The target is the cysteine-rich CPCC domain-containing protein of Tenericutes bacterium ADurb.BinA124.

Target sequence: MEEQRIKDGMKECMVCHNFTLPKKSKFEICEICKWQNDEVAHDNPDEPSGGPNEMSLNEARKAWREGRPIK

Starting antibody Fv, with each chain numbered sequentially: VH: QVKLVESGGGVVQPGRSLRLSCEASGFTDDFPLDHWVRQAPGKGLEWVAVIFYSGSLKYYADSVKGRFTISRDNSKNTVFMQMDSLRAEDTAVYYCHRTGGNPQSPVDYWGQGTLVTVSS VL: DIQMTQSPSTLSASVGDRVTITCRASQFIDGFLAWYQQKPGKAPKLLIYKASTLQSGVPSRFSGSGSETHFTLTISSLQPDDVATYYCQEYFLIESTFGQGTKVEIK

Backbone model:
Amino acid sequence: MEEQRIKDGMKECMVCHNFTLPKKSKFEICEICKWQNDEVAHDNPDEPSGGPNEMSLNEARKAWREGRPIK
Amino acid sequence: QVKLVESGGGVVQPGRSLRLSCEASGFTDDFPLDHWVRQAPGKGLEWVAVIFYSGSLKYYADSVKGRFTISRDNSKNTVFMQMDSLRAEDTAVYYCHRTGGNPQSPVDYWGQGTLVTVSS
Amino acid sequence: DIQMTQSPSTLSASVGDRVTITCRASQFIDGFLAWYQQKPGKAPKLLIYKASTLQSGVPSRFSGSGSETHFTLTISSLQPDDVATYYCQEYFLIESTFGQGTKVEIK
């Protein structure tokens, strides 16, 4: 299970891996890739969480890689 | 097409400051990223800083954090880099480099570079 | 922080030779790798992005391959116009990193 890393007071976005989220982020949106932070999605990366994102984490990673919008 | 022109380079003593400018002419339809990339004489390329088009996101290489500040004025289509506390190892040609906002973008524009020499 | 290691540092080959340059990332970067060509006194020029996608206007003798951490740039038949220094760059992280460069010469 991947853990969100912290660097310089910022938390890792699990889609693009940049440190863009407040360290106590629960549902903040990454300004780079637009993924909304969601611990349930991180715990079950192949399934949509039923939370703020329509995509699963791994679907969003694929969309980011391909230059498609994250939903 | 986009043309980038750097200015503001020169010779300064260690501990002094310089301000670089990168003026863009032309537009892309994307939300571009604007970077500074430097190259010390006879050496390789080193990424230095990036600013997003909105100006709200900025990132720096560890070697310049706390000393360099990137900024932009979109009304002048210009990106700046304030370089404070300059050191000899900052001596380089500084290029501005425009890329696209997503991994699939082919956007690639470079300026001609401006030389910064830091020597006592 | 991702480190990019290029090899060789210098490569000398004959016109028509197949040339391969390698780039290794210190951690996973997926396919977010670019290759640049730089001639003396000029700004770099993008050749390949996303590891294997050829930039418009770049000759088809250039190709890129690799994924995750190991990447190659290949020139299938070296031409005099290809004398230059080549750099890889990871852009997986926004704080991106260039390799050290590979100087390609004609012997």

All structures and binding effects here are a model's predictions, and none is an experimental measurement.

## Heavy F31Y

Does a hydroxyl matter on heavy F31, a CDR-H1 residue with no lasting target contact? F31Y is predicted to be harmless but no better. The tyrosine doesn't engage the target either, so the starting design remains the baseline, our best so far.

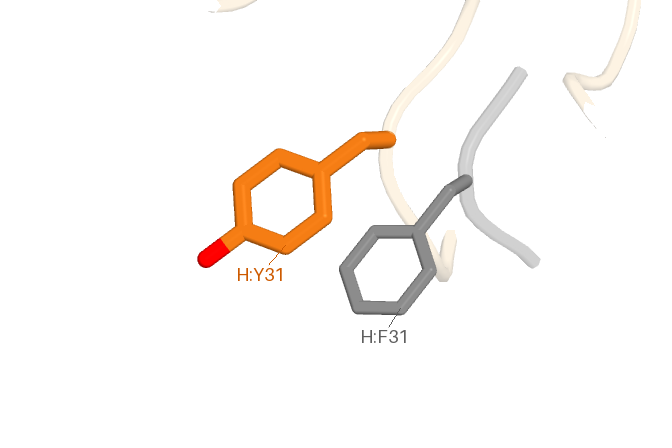
Heavy F31Y, with the old side chain in gray and the new in orange; target residues, blue in these close-ups, are too distant to appear. Here and below, any dashes link polar atoms that lie close in one sampled model; the description keeps to bonds found in a majority of the models.

## Heavy Q104L

Heavy Q104 in CDR-H3 hydrogen-bonds to the backbone of target R65 and rests against E66 and G67. Can leucine stand in? The prediction is about level, and the baseline stays. Leucine gives up the bond but keeps the packing, while heavy S56 and Y59 gain hydrogen bonds to the target that may compensate.

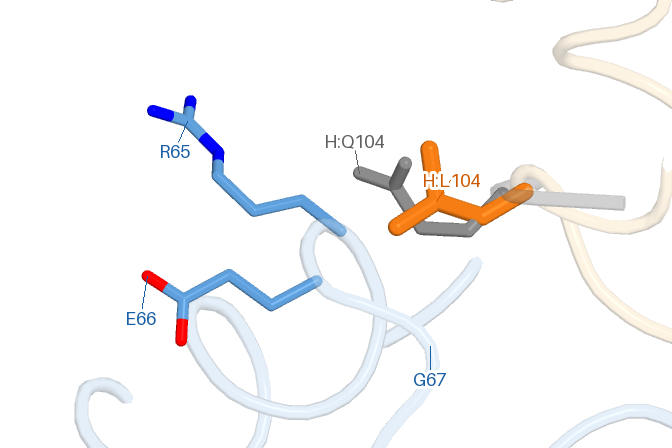
Heavy Q104L beside target R65, E66 and G67.

## Heavy G101V

Heavy G101, also in CDR-H3, only grazes target W64. What happens with G101V? This mutant is predicted to bind more tightly and becomes the baseline. Valine meets target I32, a hydrophobic pairing that plausibly explains the gain. Heavy S54 and S56 also form hydrogen bonds to target E31, though heavy Q104 loses its bond to R65.

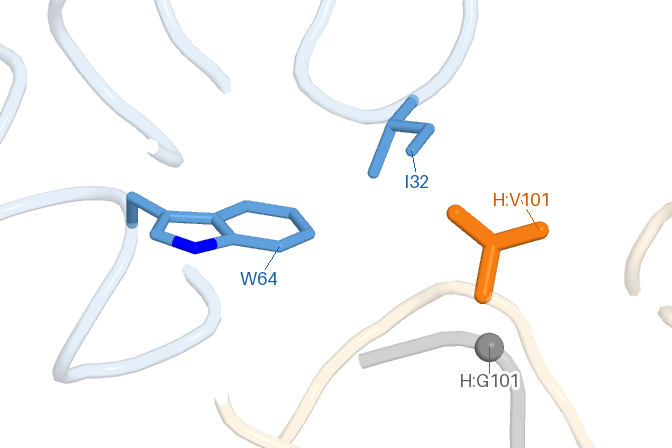
Heavy G101V with target I32 and W64.

## Light F32E

Light F32 in CDR-L1 lies against target W64 and R65. Would glutamate suit this spot beside an arginine? The predicted effect is strongly negative, and the substitution is dropped. The model finds no reliable binding arrangement. Placing a charge beside the tryptophan may cost more than the arginine can repay.

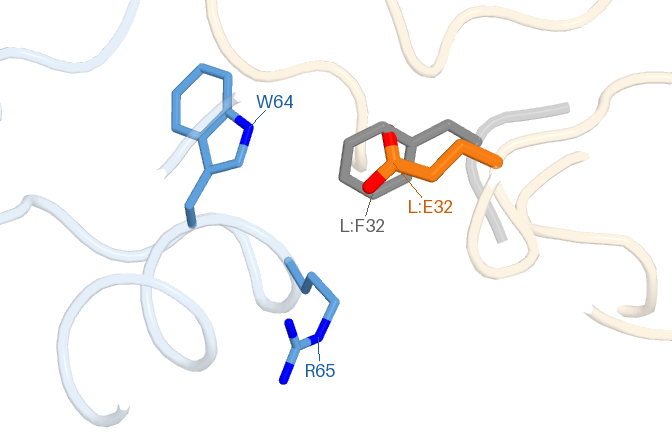
Light F32E near target W64 and R65.

## Light F32I

What about isoleucine in place of that same ring against target W64 and R65? Light F32I comes out ahead in the prediction and joins the baseline. Isoleucine only brushes R65, but heavy N102 now contacts target W64 and hydrogen-bonds to its backbone. A smaller side chain that is still nonpolar may let CDR-H3 settle closer.

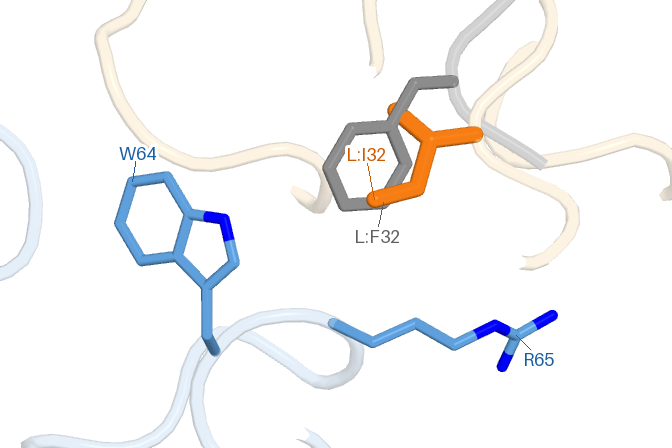
Light F32I near target W64 and R65.

## Light D30N+L93T

Light D30 in CDR-L1 holds target R65 through a salt bridge, a backbone hydrogen bond and packing, while light L93 in CDR-L3 leans on target H17. How does D30N+L93T fare? It is predicted to bind far more weakly, with no dependable pose, and is discarded. Losing the charge or shrinking the nonpolar contact could be responsible; the pair doesn't tell us which.

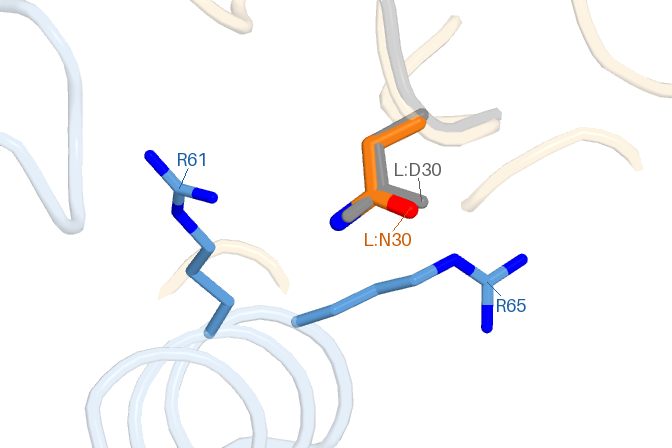
Light D30N, laid onto the earlier design's pose, with target R61 and R65.

## Heavy S56H

Heavy S56 in CDR-H2 hydrogen-bonds to target E31. Can histidine do that job? S56H comes out behind in the prediction, so serine stays. Histidine hardly reaches the glutamate, suggesting that the bond depends on a short side chain with a well-placed hydroxyl.

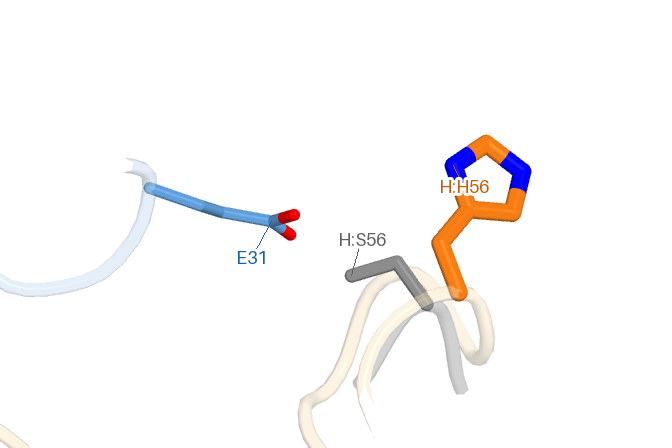
Heavy S56H next to target E31.

## Heavy F52L

Heavy F52 in CDR-H2 sits against target I32. What does trading its ring for leucine do? F52L is predicted to be helpful and enters the baseline. Leucine contacts target E31 instead, while heavy L57 leaves E31 and picks up T20. The smaller side chain may allow the loop a better fit.

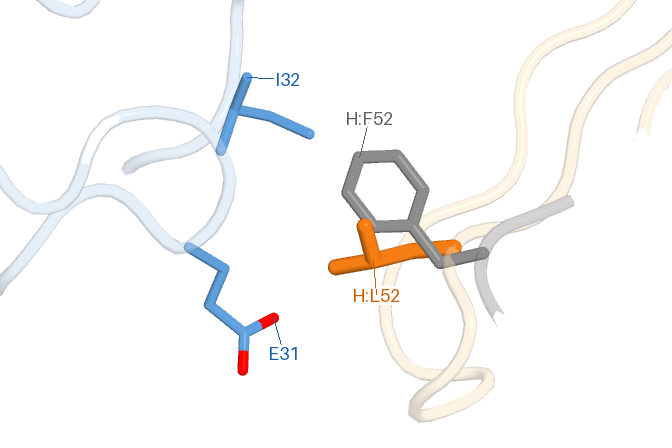
Heavy F52L with target E31 and I32.

## Heavy F31D

Heavy F31 still has no steady partner on the target. Does a negative charge there change anything? F31D is predicted to be neutral and isn't kept. Aspartate finds no partner either, and although heavy N102 loses its packing against target W64, the overall result hardly moves.

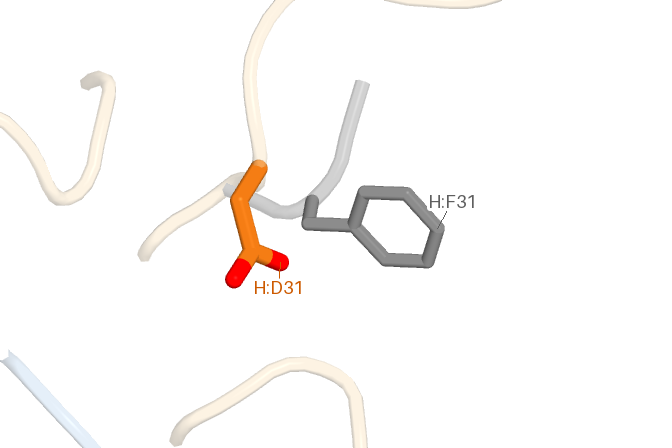
Heavy F31D, with no target residue close enough to show.

## Light K50P

Light K50 in CDR-L2 lies along target R65 and hydrogen-bonds to its backbone. What if it becomes proline? The prediction shows little change, leaving the baseline as it is. Proline makes no lasting contact, but heavy Q104 regains its bond to the R65 backbone, perhaps covering the loss.

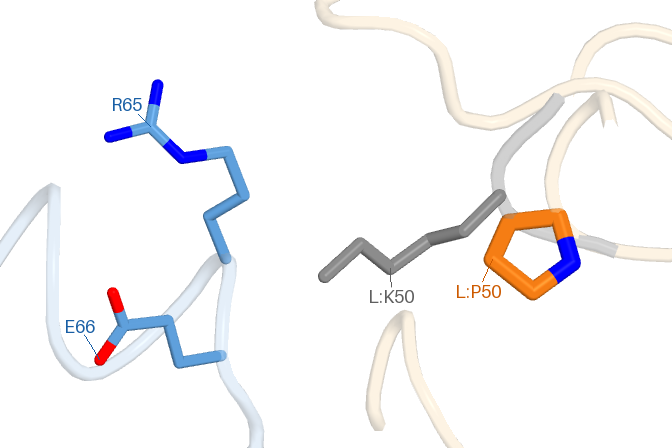
Light K50P near target R65 and E66.

## Heavy N102I+P103G

In CDR-H3, heavy N102 and P103 both rest against target W64, and N102 also bonds to its backbone. How does the loop take N102I+P103G? The predicted effect is negative, and neither substitution is kept. Isoleucine still contacts W64 but cannot make the bond, and glycine only skims target R65, E66 and G67. Heavy V101 shifts from target I32 to W64, and heavy Q104 loses its packing. The missing bond, a floppier loop or both may be at fault.

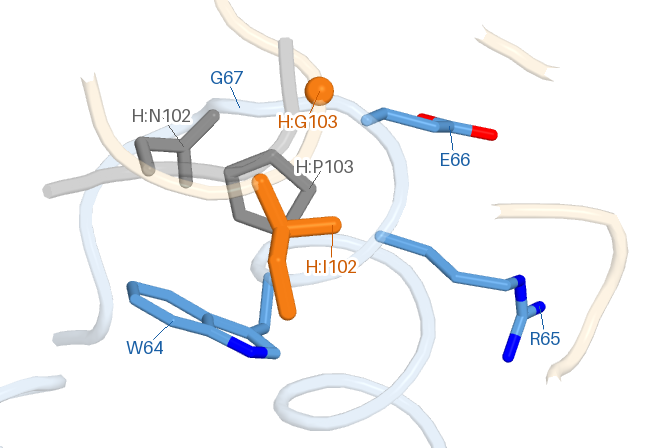
Heavy N102I+P103G with target W64, R65, E66 and G67.

## Heavy S56N+L57N

Heavy S56 bonds to target E31, and its CDR-H2 neighbor L57 contacts target T20 and I32. Can two asparagines serve here? S56N+L57N is predicted to bind more weakly and is set aside. N57 takes over the bond to E31, but N56 disengages, the leucine's contacts disappear, and heavy Y59 loses its bond to the backbone of target F19. Relocating one hydrogen bond seemingly doesn't cover those losses, though the two substitutions can't be judged separately.

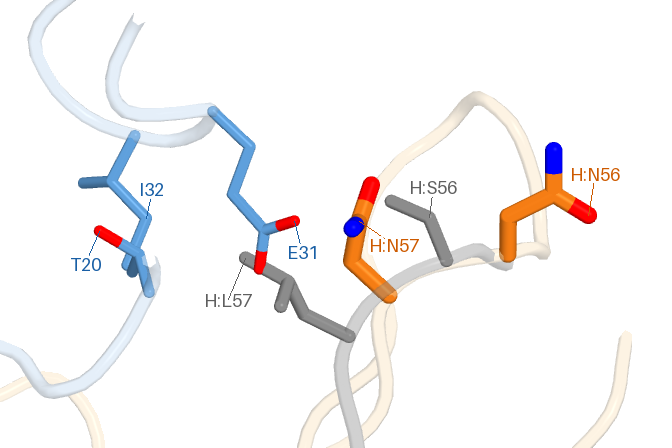
Heavy S56N+L57N with target T20, E31 and I32.

## Heavy N102L

Heavy N102 both touches target W64 and bonds to its backbone. What does leucine do here, with heavy P103 left in place? N102L is predicted to be harmful, so asparagine stays. Leucine keeps the packing and loses the bond, as isoleucine did, which points to the asparagine's amide as the valuable part.

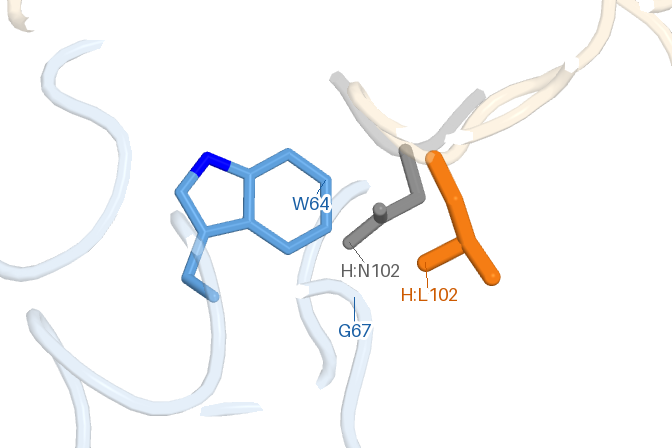
Heavy N102L beside target W64 and G67.

## Heavy Q104A + light K50L

Heavy Q104 now rests against target E66 and G67, while light K50 contacts target R65 and bonds to its backbone. What comes of changing both? The predicted effect is positive, and this mutant becomes the baseline. Alanine keeps the E66 contact, and leucine lies along R65 without the bond. Removing a positive charge beside arginine, or trimming a flexible glutamine, might help, but neither substitution is tested alone.

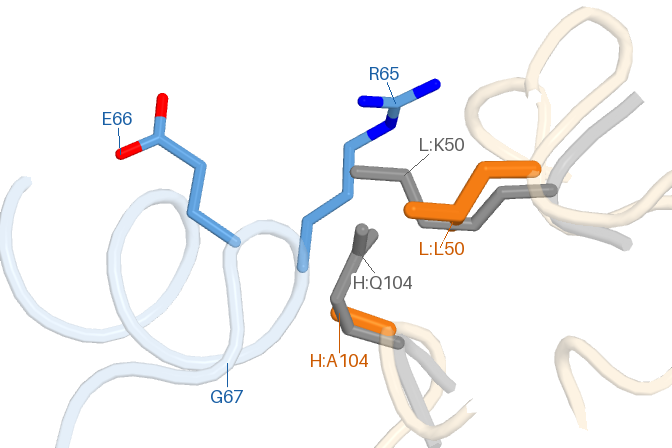
Heavy Q104A + light K50L with target R65, E66 and G67.

## Light F92G

Light F92 in CDR-L3 sits against target H17. Can the interface do without its ring? F92G falls far behind in the prediction and is not carried forward. Glycine merely grazes target C16 and N18, and heavy A104 and light L50 lose their contacts with target E66 and R65. The ring probably helps seat the wider interface, and glycine may loosen the loop too.

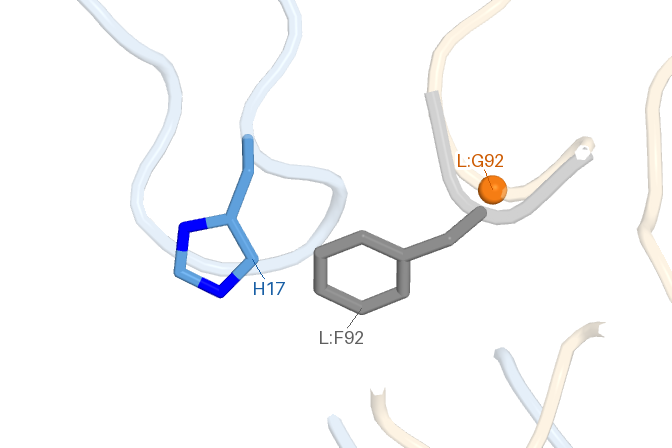
Light F92G near target H17.

## Heavy G55E

Heavy G55 in CDR-H2 makes no consistent target contact. Would glutamate find one? G55E is predicted to make little difference, and the baseline stands. The new side chain stays unengaged, and heavy A104 loses its contact with target E66 at no evident cost.

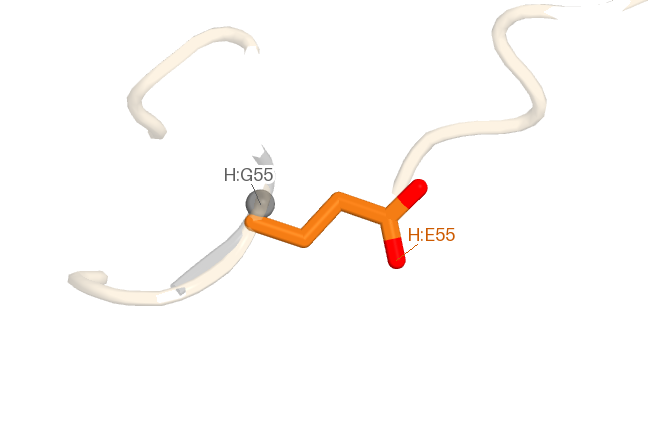
Heavy G55E, with no target residue within drawing distance.

## What this target wants

The best design carries heavy F52L+G101V+Q104A and light F32I+K50L. It is predicted to bind much more tightly than the starting antibody, with a confidently modelled interface.

Its sequence: VH: QVKLVESGGGVVQPGRSLRLSCEASGFTDDFPLDHWVRQAPGKGLEWVAVILYSGSLKYYADSVKGRFTISRDNSKNTVFMQMDSLRAEDTAVYYCHRTGVNPASPVDYWGQGTLVTVSS VL: DIQMTQSPSTLSASVGDRVTITCRASQFIDGILAWYQQKPGKAPKLLIYLASTLQSGVPSRFSGSGSETHFTLTISSLQPDDVATYYCQEYFLIESTFGQGTKVEIK

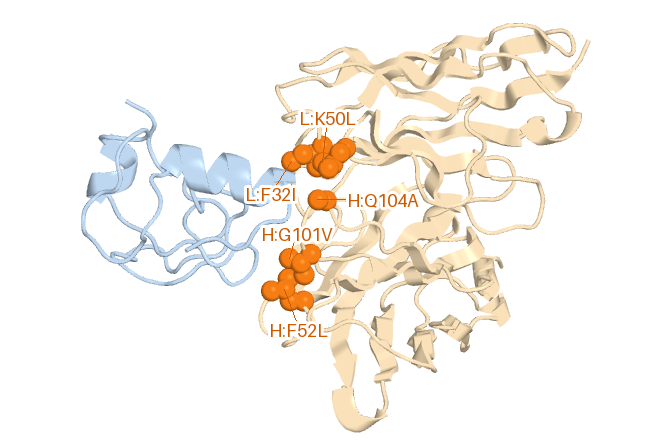
The final complex, with the target in pale blue, the binder in pale orange and the side chains that differ from the start as orange spheres.

Along the target's W64 to G67 stretch, the predictions favor nonpolar packing combined with a few precise polar contacts. Heavy N102 supplies an amide that bonds to the backbones of W64 and G67, heavy P103 rests against W64, and light D30 forms a salt bridge with R65. Light position 32 does best with isoleucine among the residues tried, and leucine at light 50 is favored together with alanine at heavy 104.

Around target T20, E31 and I32, the predictions favor aliphatic side chains at heavy 52, 57 and 101, with a small hydroxyl at heavy 56 for E31. At target H17, they favor keeping the ring of light F92, with light L93 alongside. Heavy Y59, light I94 and light E95 contact target F19, N18 and K7 respectively, but their importance is untested.

Heavy 31 and 55 offer no predicted gain from the residues tried. The changes to avoid, going by the predictions, are a negative charge at light 32, glycine at light 92, light D30N+L93T as a pair, and replacements that break the hydrogen bonds of heavy S56 or N102.